The target is an HTH hxlR-type domain-containing protein from Streptomyces, or one domain of it: MTTLSPSEVQHACSLLSAPALMRLITEIDDNGPIPSRGLGRTLADLPAQHLRHTAEQARALGLVRHRPGVGLTLTTSGSHLADLYDAMARWARRHAYPAPVCDFTSRIQHTLALLADPPVPVSQADAQAHAAGSPTSAEATEDALAGPRDLLHEWLHTNPQVIPDVDHELAA

The starting binder is a 116-residue nanobody (VHH): QLQLVESGGGLVQAGGSLRLSCTASGSANYMGWFRQGPGKEREFVAYIFALLGTTYYADSVKGRFTISRDNAKNTLYLQMNSLKSEDTAVYYCAADPYGLVFSEVWGKGTRVTVSS

Modelled complex:
């Protein structure tokens, strides 16, 4: 089993946090294939050129594919990413994270932030040791995050292409 | 409309240091630096995801350049150390509210010249 470095996980989480990527993946998962010429109409809330680049990037990453006569569809990896996004959103909503009222994109971005860092002591970790008695926030957070963390690590293990070794995928 | 203003470019000796700044008129989730050297295509240098402070660097600049952001000032920095002649380029600040494509919001660029 290959162990990902913290830096590799952070980079993957930054990619997965992209609002246009989330929008594309979840749109296809919820509503089915997007017709070849319907990308801008289907996702009209996003700039058309950005959508084209995001779809091309998602295809290069193996998350979507074009099926003749059908349109843009999810691959198995893309479908599993949609499930991962839903799991993170459900966890975040259940825990009112980052706030009781918050949109889907923000919930996933903040949850990915928690998952991107290994157990991170709160800034007052030394003060917490002085205060004594309570479980650390790192322990409580890690226990509550075990499900989403396992799903993320399993997904990253099967999708190593998302962990960039080269920077050309980020060029405009 | 989000606007980006770069500063800090100039002439510097090889081995020297320079700090670039980019002030944004508003916030964006992803900000980064790109550069275009003489006769070359524009290339990625570094980005930061504002929410996490997560940074990513091109291999050619890892260990020498540091990207950072002052969220209160909406200001992005690029600290460039151990400069080499191949770092000579026009450096562009870019922002992307939607992802890591960086297709629509760019500064005008600031020139960095590294002399040997």
């Amino acid at each position: 089993m290959t162990t990902l470095s913290p830096s590799e996980v952070q980079h993957a989480c930054s990619l997965l946090s992209a609002p246009a990527l989330m929008r594309l993946i979840t749109e296809i998962d919820d509503n089915g294939p997007i017709p070849s010429r319907g990308l801008g109409r289907t996702l009209a809330d996003l700039p058309a050129q950005h959508l084209r680049h995001t779809a091309e990037q998602a295809r290069a990453l193996g998350l979507v594919r074009h099926r003749p006569g059908v349109g843009l569809t999810l691959t198995t990896s893309g479908s599993h990413l949609a499930d991962l996004y839903d799991a993170m959103a459900r966890w975040a909503r259940r825990h009112a994270y980052p706030a009781p009222v918050c949109d889907f994109t923000s919930r996933i971005q903040h949850t990915l932030a928690l998952l991107a860092d290994p157990p991170v002591p709160v800034s007052q970790a030394d003060a917490q040791a002085h205060a004594a008695g309570s479980p650390t926030s790192a322990e409580a957070t890690e226990d509550a995050l075990a499900g989403p963390r396992d799903l993320l690590h399993e997904w990253l293990h099967t999708n190593p292409q998302v962990i960039p070794d080269v920077d050309h995928e980020l060029a405009a | 409309q989000l606007q980006l203003v770069e500063s800090g470019g100039g002439l510097v000796q090889a081995g020297g240091s320079l700090r670039l700044s980019c002030t944004a008129s508003g916030s964006a989730n992803y900000m980064g630096w790109f550069r275009q050297g003489p006769g070359k295509e524009r290339e990625f240098v570094a980005y930061i995801f504002a929410l996490l402070g997560t940074t990513y660097y091109a291999d050619s600049v890892k260990g020498r350049f540091t990207i950072s952001r002052d969220n209160a000032k909406n200001t992005l920095y690029l600290q460039m150390n151990s400069l080499k002649s191949e770092d000579t380029a026009v450096y562009y600040c870019a922002a992307d509210p939607y992802g890591l494509v960086f297709s629509e919001v760019w500064g005008k660029g600031t020139r960095v010249t590294v002399s040997s």

The site on the target comprises three largely helical segments, Q10 to P19, Q49 to H53 and Q109 to A116, with loops at D45 to P47 and V166 to L170. Numbering runs sequentially along each chain and follows no antibody scheme. All structures and binding outcomes here are computed, and none is measured in the laboratory.

Each variant makes a change to the template, meaning the best binder so far. The first template is the starting nanobody, which cannot be placed on the target with confidence.

G99Y puts a large aromatic side chain into the binder's CDR3 loop, at a glycine with no assignable contacts. Against the template, it likely loses on binding. The pose remains uncertain, so contacts cannot explain the loss.

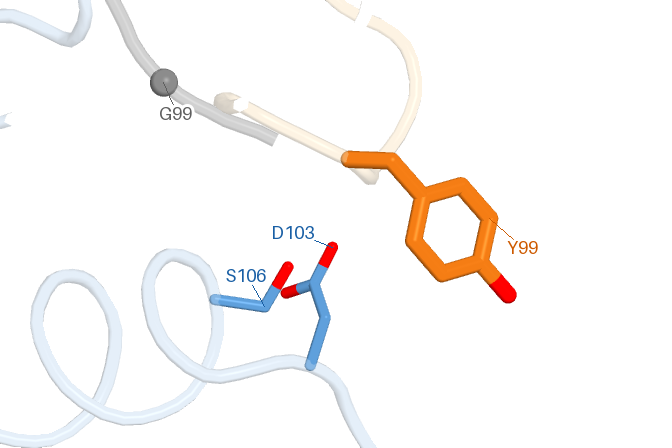
G99Y near target D103 and S106, with the old binder laid onto the new pose; in close-ups the old side chain is gray, the new one orange and target residues blue. These views use one predicted model apiece and draw its polar contacts as dashes; only those that persist from model to model count as bonds in the text.

P97F replaces a proline in the same loop, also without defined partners. On this prediction, it would make binding weaker. Again no reliable pose emerges, though the proline may provide a useful restraint on the loop.

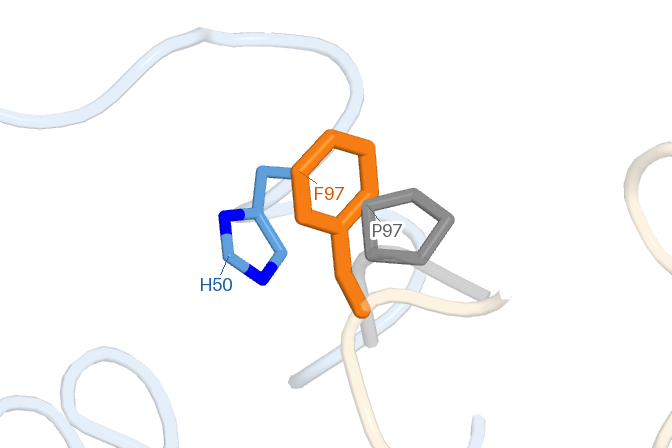
P97F near target H50, with the old binder laid onto the new pose.

T55N exchanges a threonine at the end of CDR2, its contacts unknown, for an amide side chain. In this binder, the change is predicted to reduce binding. The complex is still too uncertain to suggest why, and the starting nanobody remains the template.

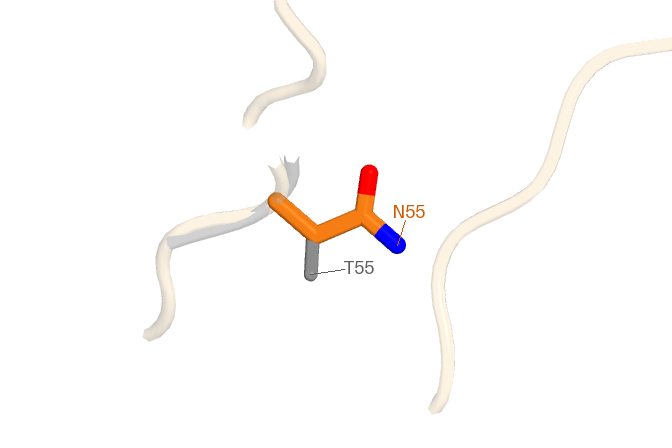
T55N, with the old binder laid onto the new pose and no target residue close enough to draw.

A50V enlarges a CDR2 alanine whose place relative to the target is likewise undefined. Predicted binding after A50V is stronger, and the variant becomes the template. The binder can now be placed, yet its V50 makes no consistent contact with the target. The branched side chain may instead help to hold CDR2 in shape.

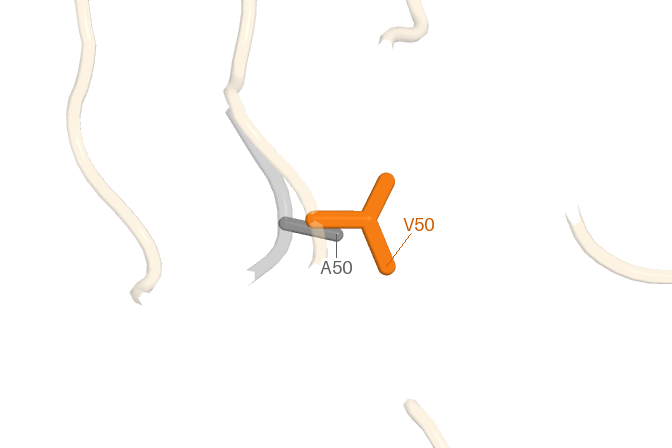
A50V, with no target residue close enough to draw.

S103A removes the hydroxyl from a CDR3 serine that only grazes target Q49, H50 and H53. With this change, the binder is expected to bind more tightly, and A50V+S103A is carried forward. Binder A103 has no steady partner, but the pose shifts. Binder Y30 gives up its packing against target S14 and its hydrogen bonds to the backbone of target S14 and A18. Binder L52 gains a backbone hydrogen bond to target Q10 and settles against target C13 and S14. The benefit probably comes from this reseating.

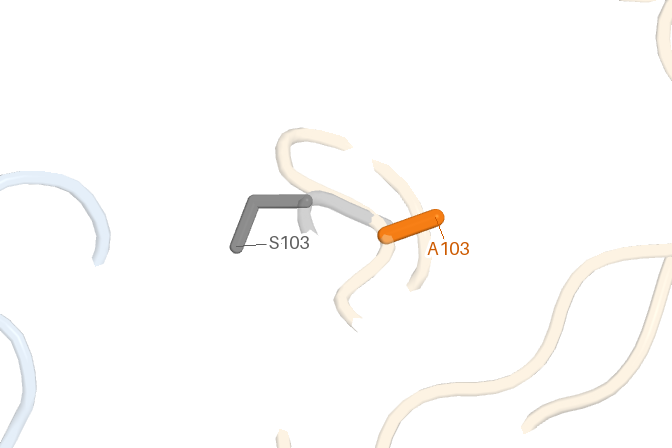
S103A, with the old binder laid onto the new pose and no target residue within drawing range.

G32A adds a methyl group just after CDR1, where the glycine has no lasting contact with the target. Against the template, it likely loses on binding by a wide margin. The pose becomes uncertain. No direct contact accounts for this, but the methyl may crowd the nanobody's own fold.

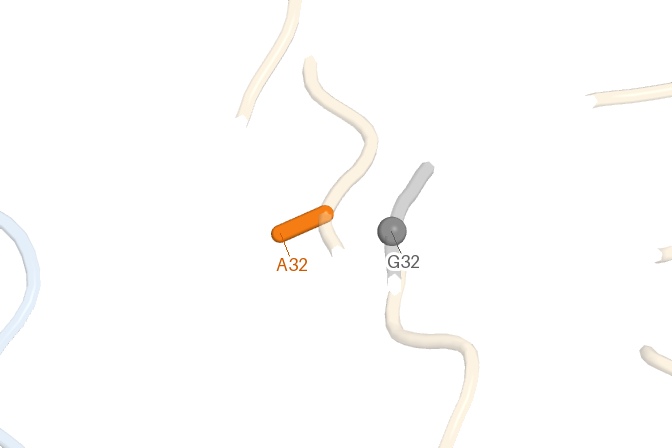
G32A, with no target residue near enough to show.

L52F alters the CDR2 leucine that lies against target C13, S14 and A113 and hydrogen-bonds through its backbone to target Q10. On this prediction, binding would be much weaker. The variant has no dependable pose, suggesting that a rigid ring fits poorly where leucine sits between two helices.

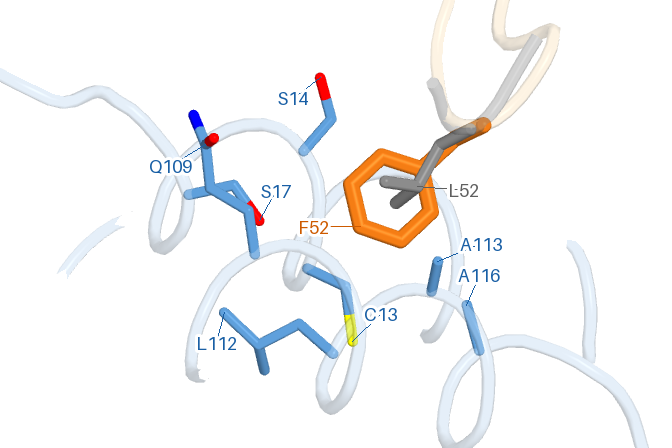
L52F among target C13, S14, S17, Q109, L112, A113 and A116.

F49Q substitutes a polar amide for the CDR2 ring that rests on target S14 and S17. In this binder, it sharply reduces predicted binding. No new contacts can be assigned with confidence. These small serines plausibly leave a shallow surface that a flat ring covers better than a flexible glutamine.

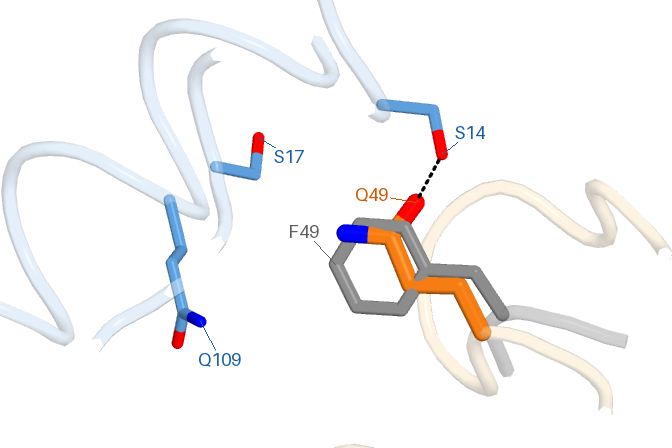
F49Q beside target S14, S17 and Q109.

G99S gives a small polar side chain to the CDR3 glycine, whose backbone now hydrogen-bonds to target H50. Computed binding after G99S is much stronger, and the template becomes A50V+G99S+S103A. Binder S99 loses that bond and only brushes the histidine, while binder F44 and L100 gain packing against target L170. Serine may favor a loop shape that closes these hydrophobic groups around the leucine. The earlier loss with tyrosine could reflect its bulk, although that variant has a different template.

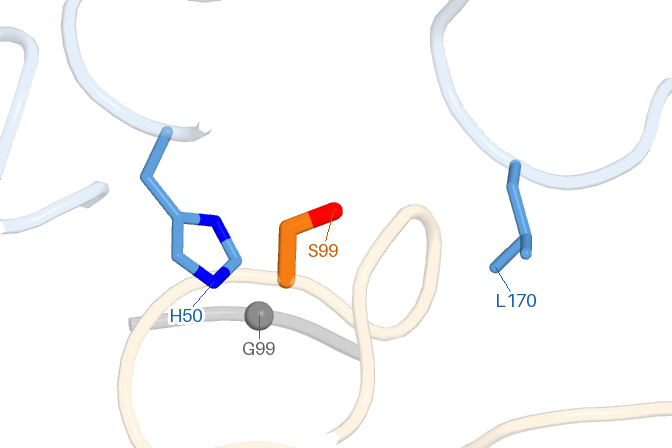
G99S with target H50 and L170.

G32A is now applied to the updated template, in which the glycine still has no regular target partner. With alanine here, the binder is expected to bind far more loosely. The pose is again unresolved. The same result on two templates supports the inference that this position has little room for a side chain.

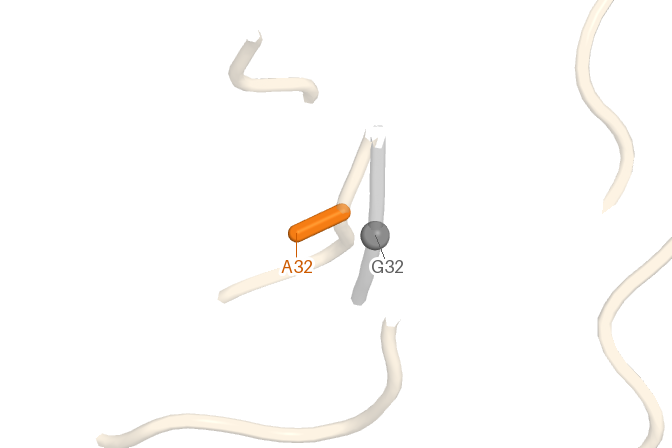
G32A in the S99 background, with no target residue close enough to draw.

D96E lengthens the CDR3 aspartate that hydrogen-bonds to target H50. Against the template, it likely loses heavily on binding. The binder can no longer be placed reliably. Since the charge is retained, the extra methylene probably puts the carboxylate out of position.

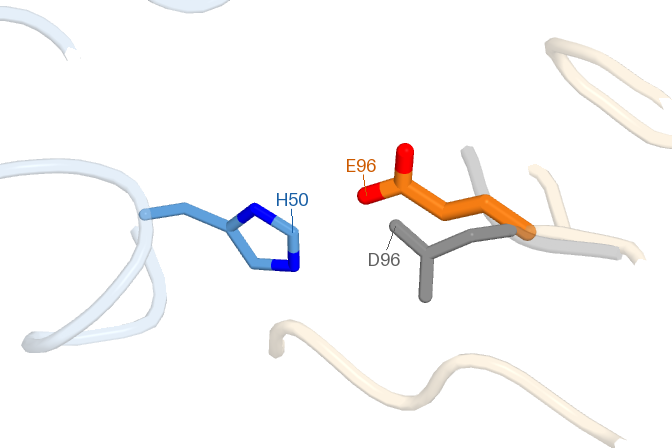
D96E near target H50, with the variant laid onto the earlier design's pose.

T55I makes a nonpolar residue of the threonine whose backbone hydrogen-bonds to target H11. On this prediction, it would make binding far weaker. Binder I55 merely skims that histidine. Binder Y56 gains contact with target E169, but binder L100 and V101 both leave target L170. A side-chain change thus seems able to disturb a backbone bond and distant packing together.

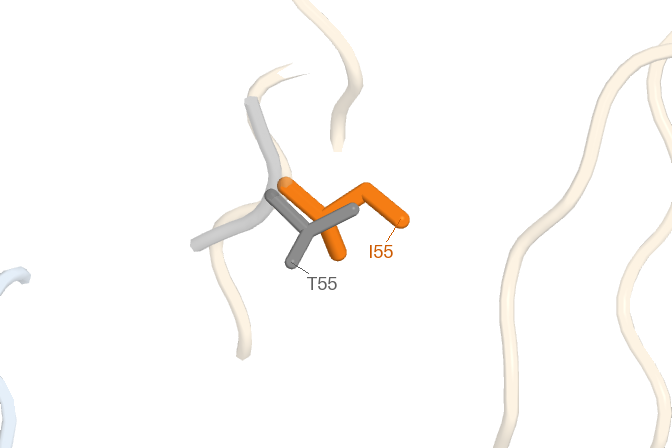
T55I, with no target residue within drawing range.

L51V shortens the CDR2 leucine that sits against target Q109 and H110. In this binder, it greatly reduces modelled binding. Valine reaches only target Q109. The hydrogen bonds from binder L52 and T54 to target Q10 disappear, as does that from binder T55 to target H11. Leucine's reach toward one helix appears to keep CDR2 aligned on the other.

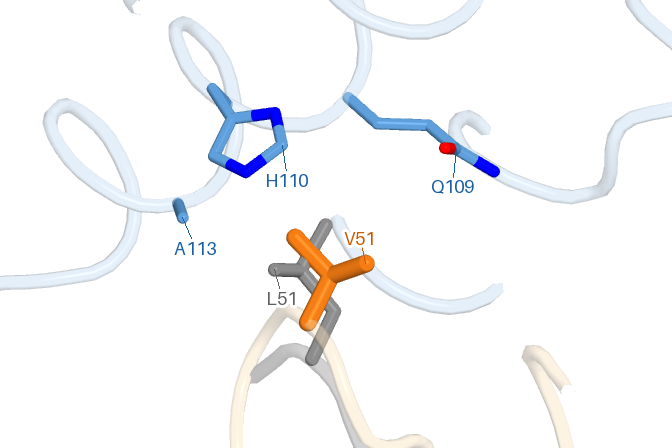
L51V beside target Q109, H110 and A113.

D96Q replaces the aspartate bonded to target H50 with a longer, neutral amide. Predicted binding after D96Q is much weaker. No trustworthy pose remains. Glutamine and glutamate share the added length, which points to geometry as a cause, though charge may also matter.

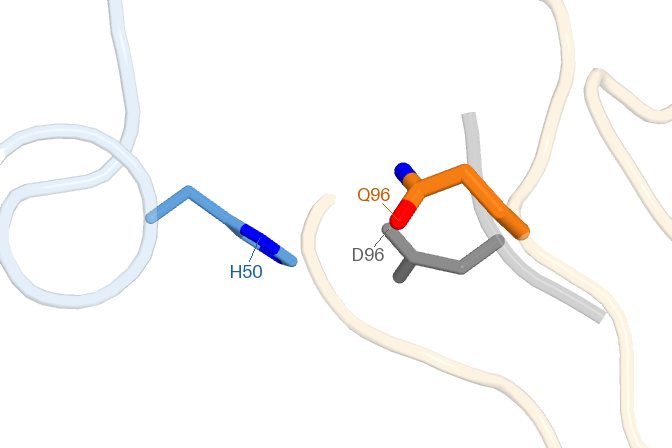
D96Q near target H50, with the variant laid onto the earlier design's pose.

L100K introduces a positive charge at the CDR3 leucine that contacts target L170. With lysine here, the binder is predicted to hold the target far more loosely. Its placement becomes uncertain, plausibly because a charged group is costly to bury against a leucine.

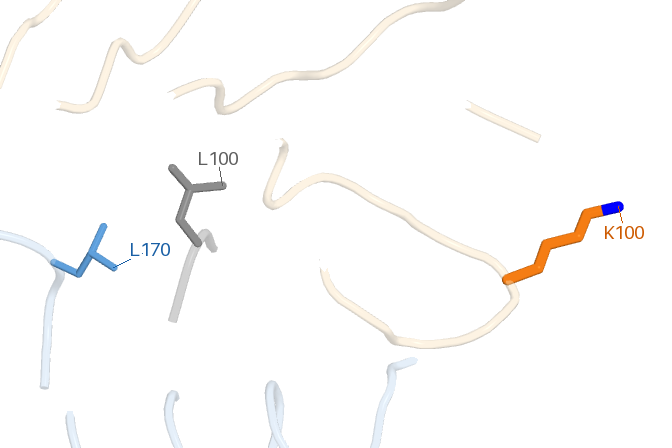
L100K near target L170, with the variant laid onto the earlier design's pose.

L51Q puts a polar side chain in place of the leucine lying on target Q109 and H110. Against the template, it likely loses a great deal of binding. The new contacts cannot be resolved. Together with L51V, this suggests that the position needs both reach and nonpolar surface, even though its partners are polar residues.

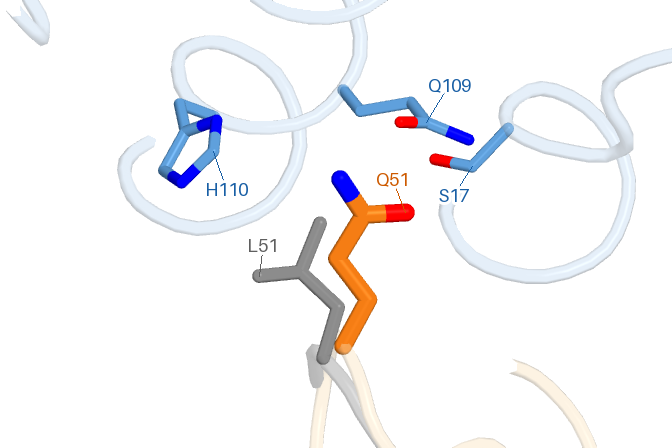
L51Q near target S17, Q109 and H110, with the variant laid onto the earlier design's pose.

F102Y adds a hydroxyl to the CDR3 ring nestled against target Q49, H50 and H53. On this prediction, binding would be much weaker. The pose is no longer well defined. The ring tip may lack either the space or a hydrogen-bond partner for the hydroxyl.

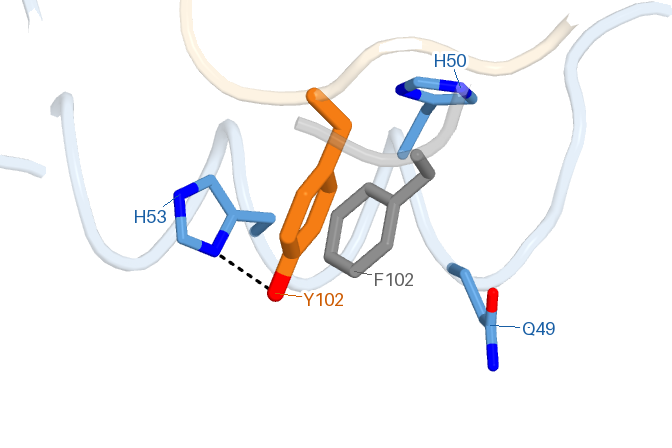
F102Y beside target Q49, H50 and H53.

The best design is A50V+G99S+S103A, which has a confidently modelled interface and far better predicted binding than the start: QLQLVESGGGLVQAGGSLRLSCTASGSANYMGWFRQGPGKEREFVAYIFVLLGTTYYADSVKGRFTISRDNAKNTLYLQMNSLKSEDTAVYYCAADPYSLVFAEVWGKGTRVTVSS

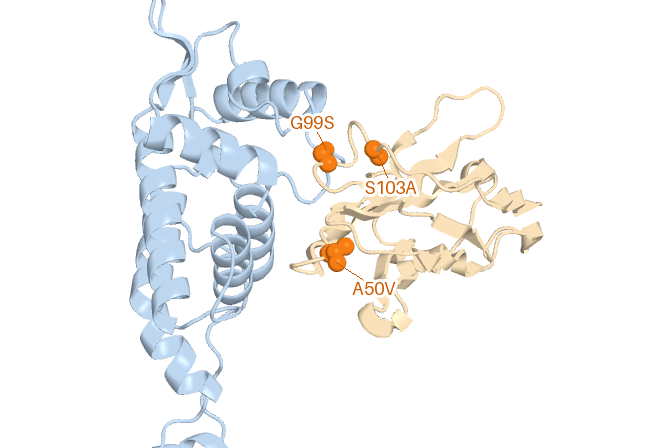
The whole final complex, with the target pale blue, the binder pale orange and the side chains changed by A50V+G99S+S103A as orange spheres.

The predictions favor a binder that engages three patches of this target. On the first, CDR2 supplies closely fitted nonpolar side chains: the F49 ring over target S14 and S17, L51 against target Q109 and H110, and L52 against target C13, S14 and A113. Binder L52, T54 and T55 add hydrogen bonds along the target's Q10 to S14 helix, and binder Y56 lies against target H11. The second patch centres on target H50, which takes a hydrogen bond from the binder's short, acidic D96 and packing from its aromatic Y98 and F102. The third is target L170, surrounded by the aromatic and aliphatic side chains of binder F34, F44, Y47, L100 and V101. Nearby, target D167 forms a salt bridge with binder K62 but also lies close to the like charge of binder D59, and neither binder position is tested.

The favored supporting residues in the binder are V50, S99 and A103, which hardly touch the target and probably act through loop shape and seating. The predictions also favor keeping binder G32 and T55. They argue against a longer side chain at 96, a shorter or polar one at 51, glutamine at 49, phenylalanine at 52, lysine at 100 and a ring hydroxyl at 102.